Designing an antibody Fv against an HPt domain-containing protein

The target was an HPt domain-containing protein from the Terrabacteria group. The site was mostly helical, mixing hydrophobic side chains with polar and charged ones.

Target sequence: MNLKECYKKLGGDYDEVLTRLYSEDMIRRFLIKFLNDGTYKLLLEKLEAQDYQEAFRAAHTLKGICDNLGLSNLRKSSSMLTEALRPGDPSEDLVVLRNQVCIDYEQAVAAIQALG

Starting Fv: VH: EVQLVQSGAEVKKPGASVKVSCKASGYTGTAYQEHWVRQAPGQGLEWIGYIPDSPGEPTYRRKFQGRVTMTADTSTSTVYMELSSLRSEDTAVYYCARSFALLPIFLYWGQGTLVTVSS VL: DVQVTQSPSSLSASVGDRVTITCRSSQSLLDSNGSDVLSWYLHKPGKAPQLLIYEASARFSGVPDRFSGSGSGTDFTLTISSLQPEDFATYYCQQYLSGPVTFGQGTKVEIK

Computed backbone of the complex, before any changes:
Amino acid sequence: MNLKECYKKLGGDYDEVLTRLYSEDMIRRFLIKFLNDGTYKLLLEKLEAQDYQEAFRAAHTLKGICDNLGLSNLRKSSSMLTEALRPGDPSEDLVVLRNQVCIDYEQAVAAIQALG
Amino acid sequence: EVQLVQSGAEVKKPGASVKVSCKASGYTGTAYQEHWVRQAPGQGLEWIGYIPDSPGEPTYRRKFQGRVTMTADTSTSTVYMELSSLRSEDTAVYYCARSFALLPIFLYWGQGTLVTVSS
Amino acid sequence: DVQVTQSPSSLSASVGDRVTITCRSSQSLLDSNGSDVLSWYLHKPGKAPQLLIYEASARFSGVPDRFSGSGSGTDFTLTISSLQPEDFATYYCQQYLSGPVTFGQGTKVEIK
Repeated sequence: MNLKECYKKLGGDYDEVLTRLYSEDMIRRFLIKFLNDGTYKLLLEKLEAQDYQEAFRAAHTLKGICDNLGLSNLRKSSSMLTEALRPGDPSEDLVVLRNQVCIDYEQAVAAIQALG
Repeated sequence: EVQLVQSGAEVKKPGASVKVSCKASGYTGTAYQEHWVRQAPGQGLEWIGYIPDSPGEPTYRRKFQGRVTMTADTSTSTVYMELSSLRSEDTAVYYCARSFALLPIFLYWGQGTLVTVSS
Repeated sequence: DVQVTQSPSSLSASVGDRVTITCRSSQSLLDSNGSDVLSWYLHKPGKAPQLLIYEASARFSGVPDRFSGSGSGTDFTLTISSLQPEDFATYYCQQYLSGPVTFGQGTKVEIK
């Protein structure tokens, strides 16, 4: 699977990401680092521990990573979770939002792992 | 095009503080890490620390711990670096630089701010 | 903290010469992804530093082919295959494995 096909599965705009990240080599290196980045695991751990301040920080970081890499499906779900965790505005069902992040994360990992 | 524009040169006395600003323009809405690097006359590049895109905590090189404070104003896309208890050896050009969160390579640099500490 | 040390501290060369700068790390820079997390920068007086090479050997967009990076683990090399007048600058390696980012001391390249 090439990068264009990968970005269709990620919901992102390949041409926009190529402009932002300069080359396919750089894009591929960032995607590999995403696979081993601990932010997703940290988010889940902090949510489980009900440490919502640290969960908010992890969710915000995950959203930013997705923004940089054009992981647009995961960016959207992580953004919704970030807003639900923001201090002074916790009005959403965190379980539903967390589950959507997990779905989008698993799909993103599968797409990136399928790169040739 | 992403641009980093820093505040102008400063002249300070020993013991004073300086606060340098770095305003980003061009592209927004991504998680960047804002790094500060300085170069004293005749010396190499020295990393001071970074501040992640809010809400994260800054990380400072041990040498500067207790004297440096980095803050961000996301509404204006501006990061500040404040260095206190200035000494003559703090005379340097101070650069802000920006990296993406996953790869701390400095893709964008400010023009530099000369800080001169003299009596 | 991870330390990186450059050699030589300065050199003089003629236009067209092959120039080699080394960077040695106090510990392996190979990360869990299999990447050597070392970058090379060019810095001219009065200008901001410019990225040349990232992850030991990847040439940044727009950087001329005469610049190449090599090495792995603890020993790294920046090579300029045919030195040009605009290559007069100070060159820095930078590690980004973990903890504080550190730069090498710099290598000043002077054109004869």

Binder residues are marked HC (heavy chain) or LC (light chain) and numbered sequentially along each chain; unmarked residues belong to the target. All structures and binding outcomes were computed predictions, not measurements.

The first trial put tyrosine in place of HC Phe100, which lay against Arg20, Leu21, Phe30 and Asn68, and aspartate in place of LC Ser57, which had no lasting contact. So edited, the binder was predicted to bind more strongly, and both substitutions were kept. The tyrosine retained those neighbours, while the aspartate formed a salt bridge with Arg29. That charge pair plausibly helped, though neither substitution was tested alone.

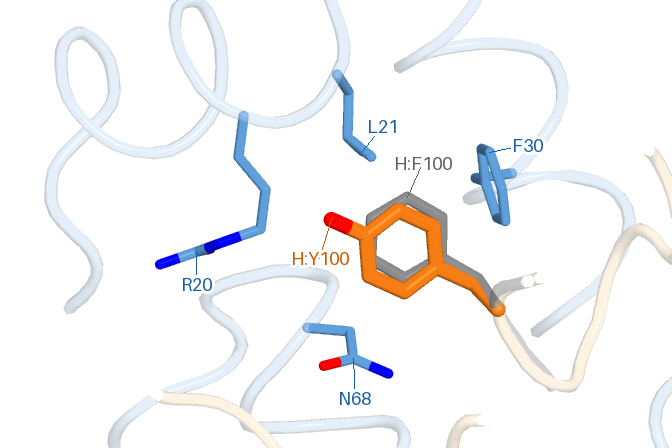
Tyrosine (orange) in place of HC Phe100 (gray), with target Arg20, Leu21, Phe30 and Asn68 (blue). Here and below, any dashes link polar atoms that lie close in one sampled model; a bond that most other predictions lack is treated as absent in the text.

The second trial put methionine in place of HC Leu103, a CDR-H3 residue touching Phe30. In this model, the binder appeared better at binding, and methionine was carried forward. It reached Arg29 and Lys33 as well as Phe30, probably because a longer, unbranched side chain could follow their aliphatic stems.

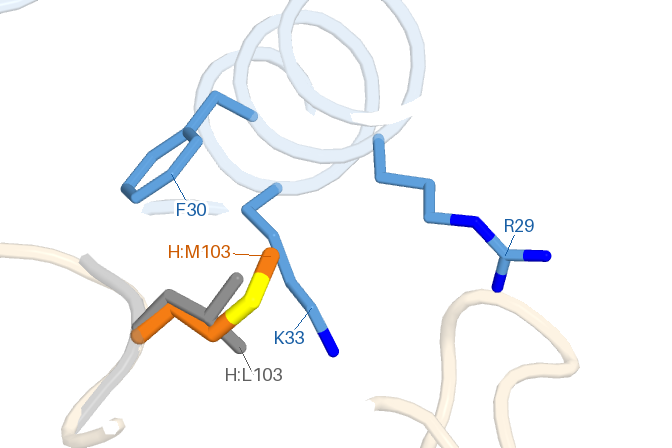
Methionine in place of HC Leu103, with Arg29, Phe30 and Lys33.

The third trial put serine in place of LC Asn33, which touched Ile32 and Lys33 and hydrogen-bonded to Asn36. In a word, the prediction was neutral, and asparagine stayed. Serine held only Asn36, hydrogen bond included, suggesting that the other contacts added little.

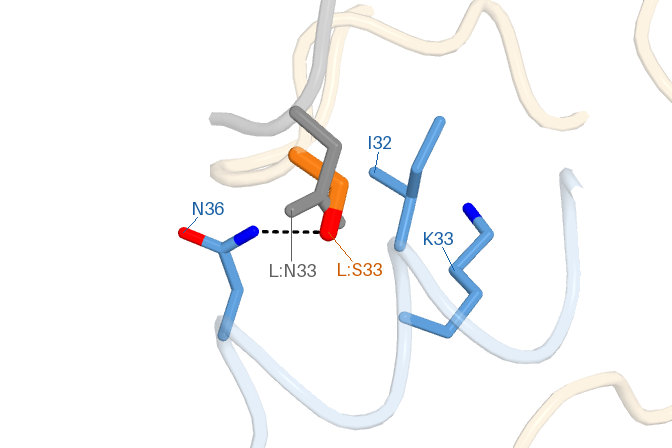
Serine in place of LC Asn33, with Ile32, Lys33 and Asn36.

The fourth trial put glutamine in place of both HC Gly56, which grazed Arg57, and LC Glu55, which paired with Arg29 and Lys33. Once these were introduced, the modelled interaction weakened, and both were dropped. HC Gln56 found no steady partner, and LC Gln55 traded the salt bridges for a hydrogen bond to Arg29. Losing charge beside basic residues was a likely cost, though glycine's flexibility may also have mattered.

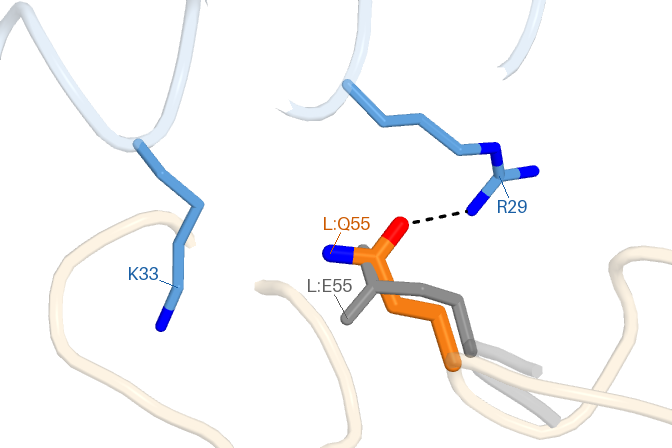
Glutamine in place of LC Glu55, with Arg29 and Lys33.

The fifth trial put phenylalanine in place of HC Pro55, which rested on Phe56 and His60, and again serine in place of LC Asn33, beside Asn36. This left predicted affinity about as it was, and neither was kept. The new ring met the same partners as proline, apparently offering nothing extra.

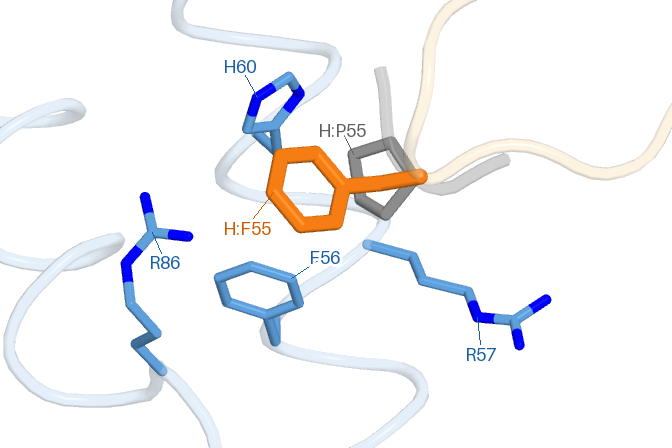
Phenylalanine in place of HC Pro55, with Phe56, Arg57, His60 and Arg86.

The sixth trial isolated phenylalanine in place of HC Pro55, over Phe56 and His60. Computed affinity was essentially neither gained nor lost, so proline stayed. Both contacts persisted, suggesting that this CDR-H2 position tolerated bulk without rewarding it.

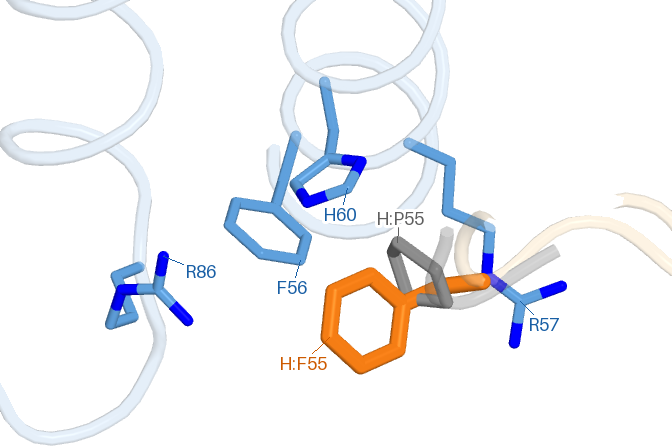
Phenylalanine in place of HC Pro55, near Phe56, Arg57, His60 and Arg86.

The seventh trial repeated that substitution and added phenylalanine in place of HC Met103, which lay along Arg29, Phe30 and Lys33. Edited this way, the binder was expected to bind about as strongly, and neither was adopted. HC Phe55 added Arg57 and HC Phe103 kept methionine's partners, but HC Glu57 lost its salt bridge to Arg57. Gains and losses may have cancelled.

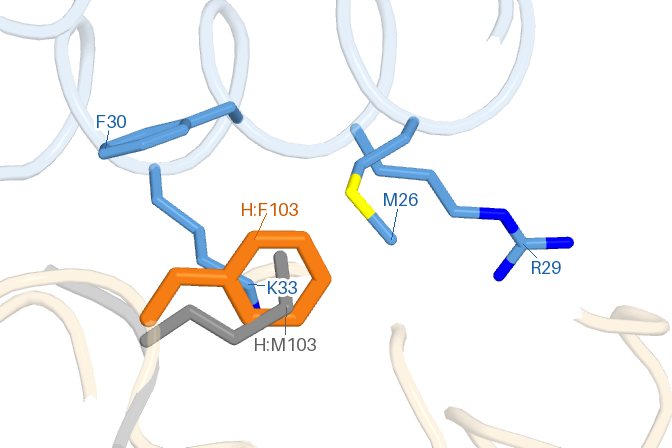
Phenylalanine in place of HC Met103, with Met26, Arg29, Phe30 and Lys33.

The eighth trial put serine in place of HC Ala101, whose backbone hydrogen-bonded to Asn68. In the model, binding appeared no better or worse, and alanine remained. Serine only brushed Ile65, probably being too small to cover much surface.

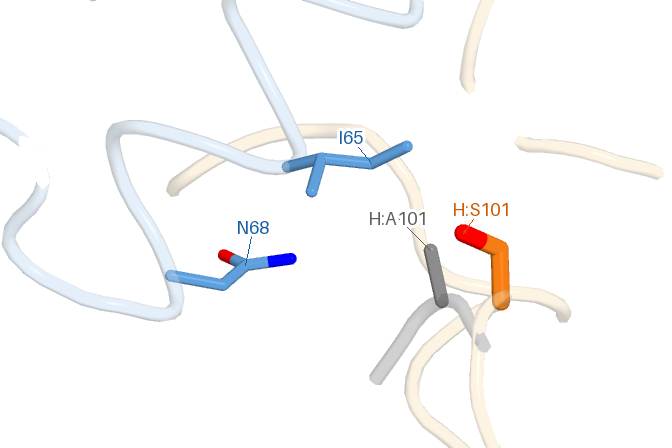
Serine in place of HC Ala101, with Ile65 and Asn68.

The ninth trial put aspartate in place of HC Thr30 and tyrosine in place of HC Ala101, which had backbone hydrogen bonds with Asp67 and Asn68 respectively. Phenylalanine replaced HC Ile105, which grazed Met26, and glutamate replaced LC Asp31, which paired with Lys33. In a word, the prediction was better, and this became the best design so far. HC Tyr101 kept the backbone bond and covered Thr61, Gly64 and Ile65, while HC Phe105 settled against Met26 and Phe30. HC Asp30 formed a salt bridge with Arg20, albeit near the like-charged Asp67, and LC Glu31 still held Lys33. Fuller packing and the added charge pair probably contributed, but their shares could not be separated.

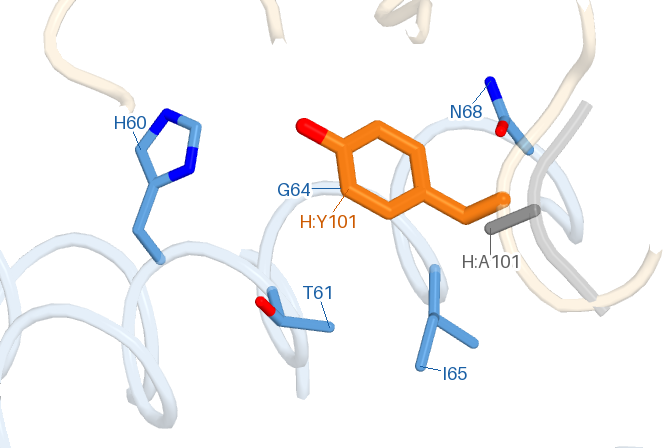
Tyrosine in place of HC Ala101, with His60, Thr61, Gly64, Ile65 and Asn68.

The tenth trial put valine in place of HC Pro55, now on Phe56, His60 and Arg86, and of framework LC Tyr54, on Met26 and Arg29. Isoleucine replaced HC Met103, beside Phe30, and HC Leu107, which skimmed Tyr22 and Met26. With these introduced, the predicted interaction weakened greatly, and the set was discarded. The heavy-chain replacements all made packing contacts, but LC Val54 scarcely reached Met26, and HC Asp30 lost Arg20. Removing the tyrosine's broad ring was one plausible cause.

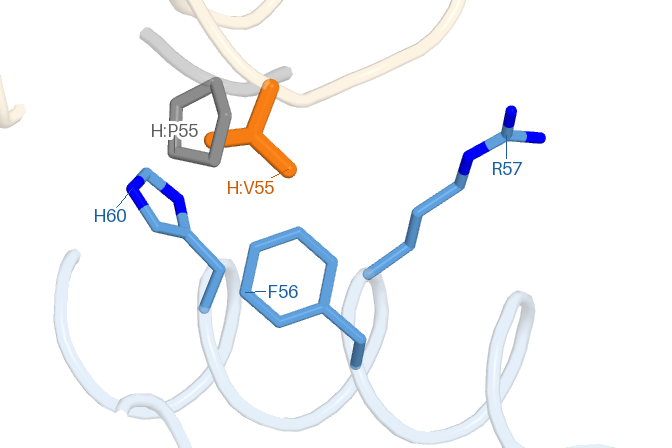
Valine in place of HC Pro55, with Phe56, Arg57 and His60, the old binder overlaid on the new pose.

The eleventh trial put asparagine in place of HC Gly56, backbone-bonded to His60, and glutamine in place of HC Met103, along Arg29, Phe30 and Lys33. Leucine replaced LC Asn33, now touching only Ile32, and isoleucine replaced LC Ser61, on Tyr22. The combination weakened predicted affinity and was dropped. LC Leu33 added Leu35 and Asn36, and LC Ile61 kept Tyr22, but HC Asn56 lost His60 and HC Gln103 lost Arg29. A polar amide may have suited Phe30 poorly, and replacing glycine may have strained its loop.

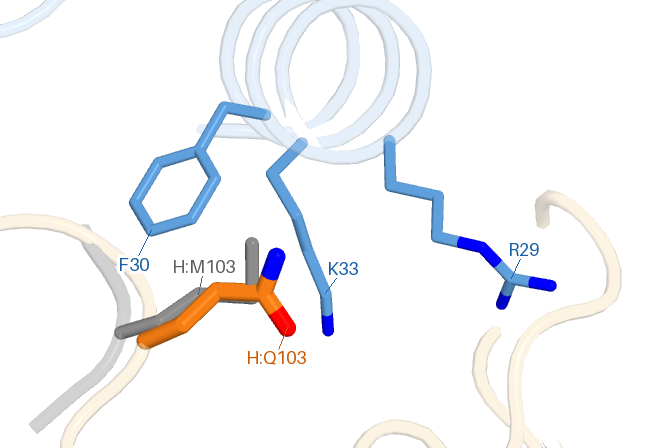
Glutamine in place of HC Met103, with Arg29, Phe30 and Lys33.

The twelfth trial put isoleucine in place of HC Ser54, which grazed His60, and of HC Leu107, which grazed Tyr22 and Met26. Phenylalanine replaced HC Tyr101, over Thr61, Gly64 and Ile65, and lysine replaced LC Ser61, on Tyr22. In this model, the binder appeared worse at binding, and nothing was kept. HC Phe101 preserved tyrosine's contacts and the other new residues all touched the target, so their contacts did not explain the decline. Elsewhere, HC Asp53 lost His60 and HC Leu102 lost Phe30.

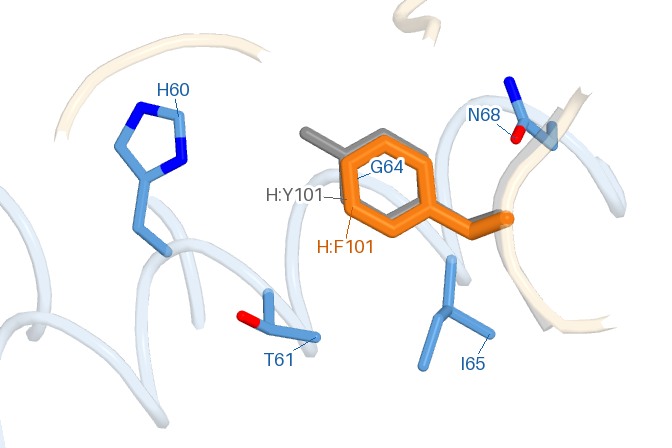
Phenylalanine in place of HC Tyr101, with His60, Thr61, Gly64, Ile65 and Asn68.

The thirteenth trial put glycine in place of HC Pro55, on Phe56, His60 and Arg86, and tyrosine in place of HC Phe105, on Met26 and Phe30. Aspartate replaced HC Tyr108, hydrogen-bonded to Tyr22, and isoleucine replaced LC Asn33, on Ile32. The prediction, in a word, was worse, and the set was rejected. LC Ile33 added Lys33 and Asn36, but the three heavy-chain positions lost nearly all contact, which probably outweighed that gain.

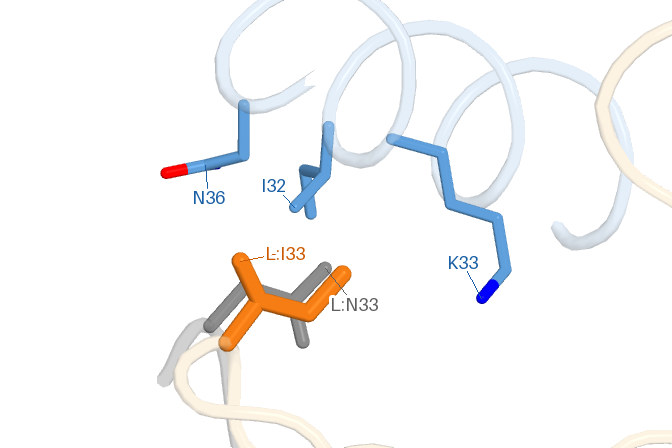
Isoleucine in place of LC Asn33, with Ile32, Lys33 and Asn36.

The fourteenth trial put leucine in place of HC Tyr32, which had no steady target partner, and serine in place of LC Asn33, on Ile32. Once both were in, the modelled interaction weakened, and neither was retained. Serine shifted to Asn36, leucine found no partner, and LC Glu55 lost its salt bridge to Arg29. Since serine had been neutral in an earlier design, the tyrosine may have supported the binder's own loops.

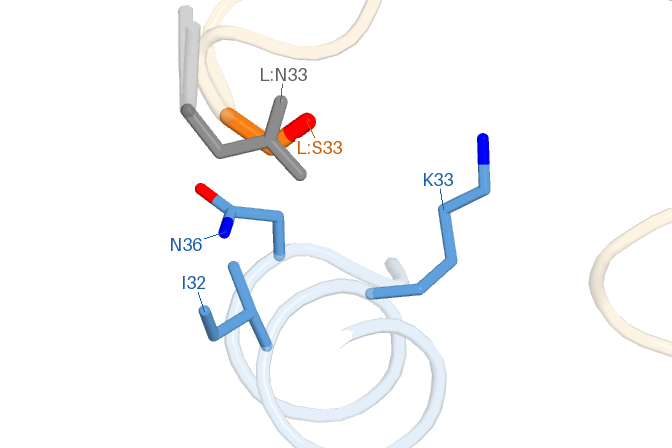
Serine in place of LC Asn33, near Ile32, Lys33 and Asn36.

The fifteenth trial put asparagine in place of HC Leu102, which sat among Phe30, Lys33, Phe34, Asp37, Ile65 and Leu69. Tyrosine replaced HC Pro55, on Phe56, His60 and Arg86; glutamine replaced HC Thr59, grazing Arg57; and aspartate replaced LC Asn33, on Ile32. As a result, much predicted affinity was lost, and all were discarded. HC Tyr55 hydrogen-bonded to Arg86 and LC Asp33 paired with Lys33, but HC Gln59 had no steady contact and HC Asn102 made only a hydrogen bond to Asp37. Vacating a largely hydrophobic pocket was the likeliest cost.

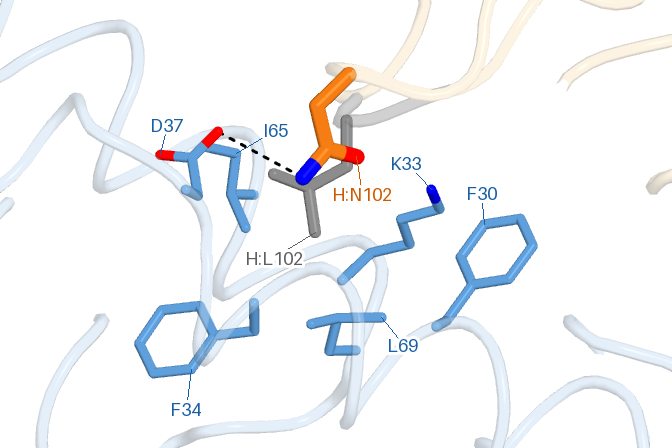
Asparagine in place of HC Leu102, with Phe30, Lys33, Phe34, Asp37, Ile65 and Leu69.

The sixteenth trial put tyrosine in place of HC Leu102, in that pocket, and threonine in place of HC Asp53, backbone-bonded to His60. Leucine replaced HC Tyr101, over Thr61, Gly64 and Ile65, and HC Phe105, on Met26 and Phe30. So edited, the binder was predicted to bind far less strongly, and the set was dropped. HC Thr53 lost His60, and both leucines made only glancing contact. HC Tyr102 hydrogen-bonded to the Phe30 backbone but lost Asp37 and Leu69. Shape seemed to matter as well as hydrophobicity.

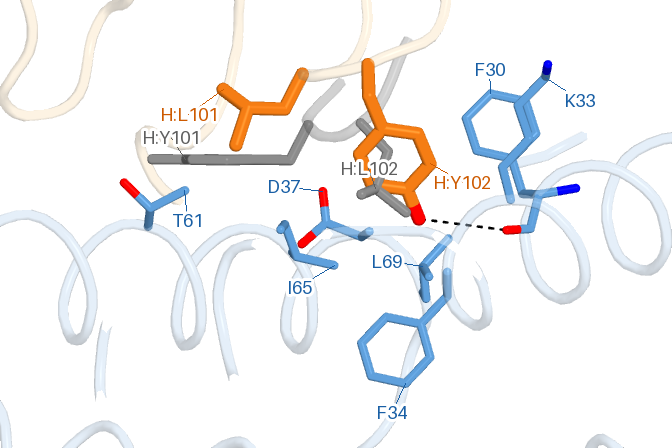
Tyrosine in place of HC Leu102 and leucine in place of HC Tyr101, with Phe30, Phe34, Thr61, Ile65 and Leu69.

The best design overall came from the ninth trial and included the substitutions of the first two. It was predicted to bind far better than the start, with a confidently modelled interface.

Final Fv: VH: EVQLVQSGAEVKKPGASVKVSCKASGYTGDAYQEHWVRQAPGQGLEWIGYIPDSPGEPTYRRKFQGRVTMTADTSTSTVYMELSSLRSEDTAVYYCARSYYLMPFFLYWGQGTLVTVSS VL: DVQVTQSPSSLSASVGDRVTITCRSSQSLLESNGSDVLSWYLHKPGKAPQLLIYEADARFSGVPDRFSGSGSGTDFTLTISSLQPEDFATYYCQQYLSGPVTFGQGTKVEIK

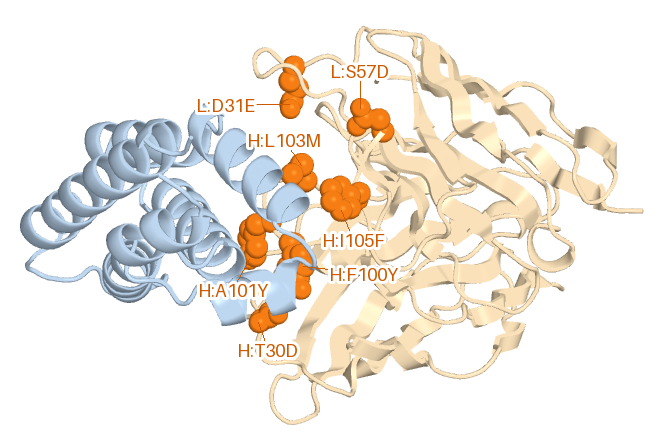
The final complex, target pale blue and binder pale orange, with side chains changed from the start as orange spheres.

The predictions favored a hydrophobic CDR-H3 core: leucine at HC 102 in the pocket by Phe34, tyrosines at HC 100 and 101, phenylalanine at HC 105, and methionine or phenylalanine at HC 103. Around it they favored acids facing the target's bases, with HC 30 at Arg20, LC 55 and 57 at Arg29, and LC 31 at Lys33, plus tyrosine at LC 54 over Met26. Extra bulk at HC 55 brought no predicted gain. Although the evidence came from combined substitutions, the predictions argued against polar amides at HC 102 or 103, shrinking the contacting aromatics, neutralizing LC Glu55, and replacing HC Gly56 or HC Tyr32.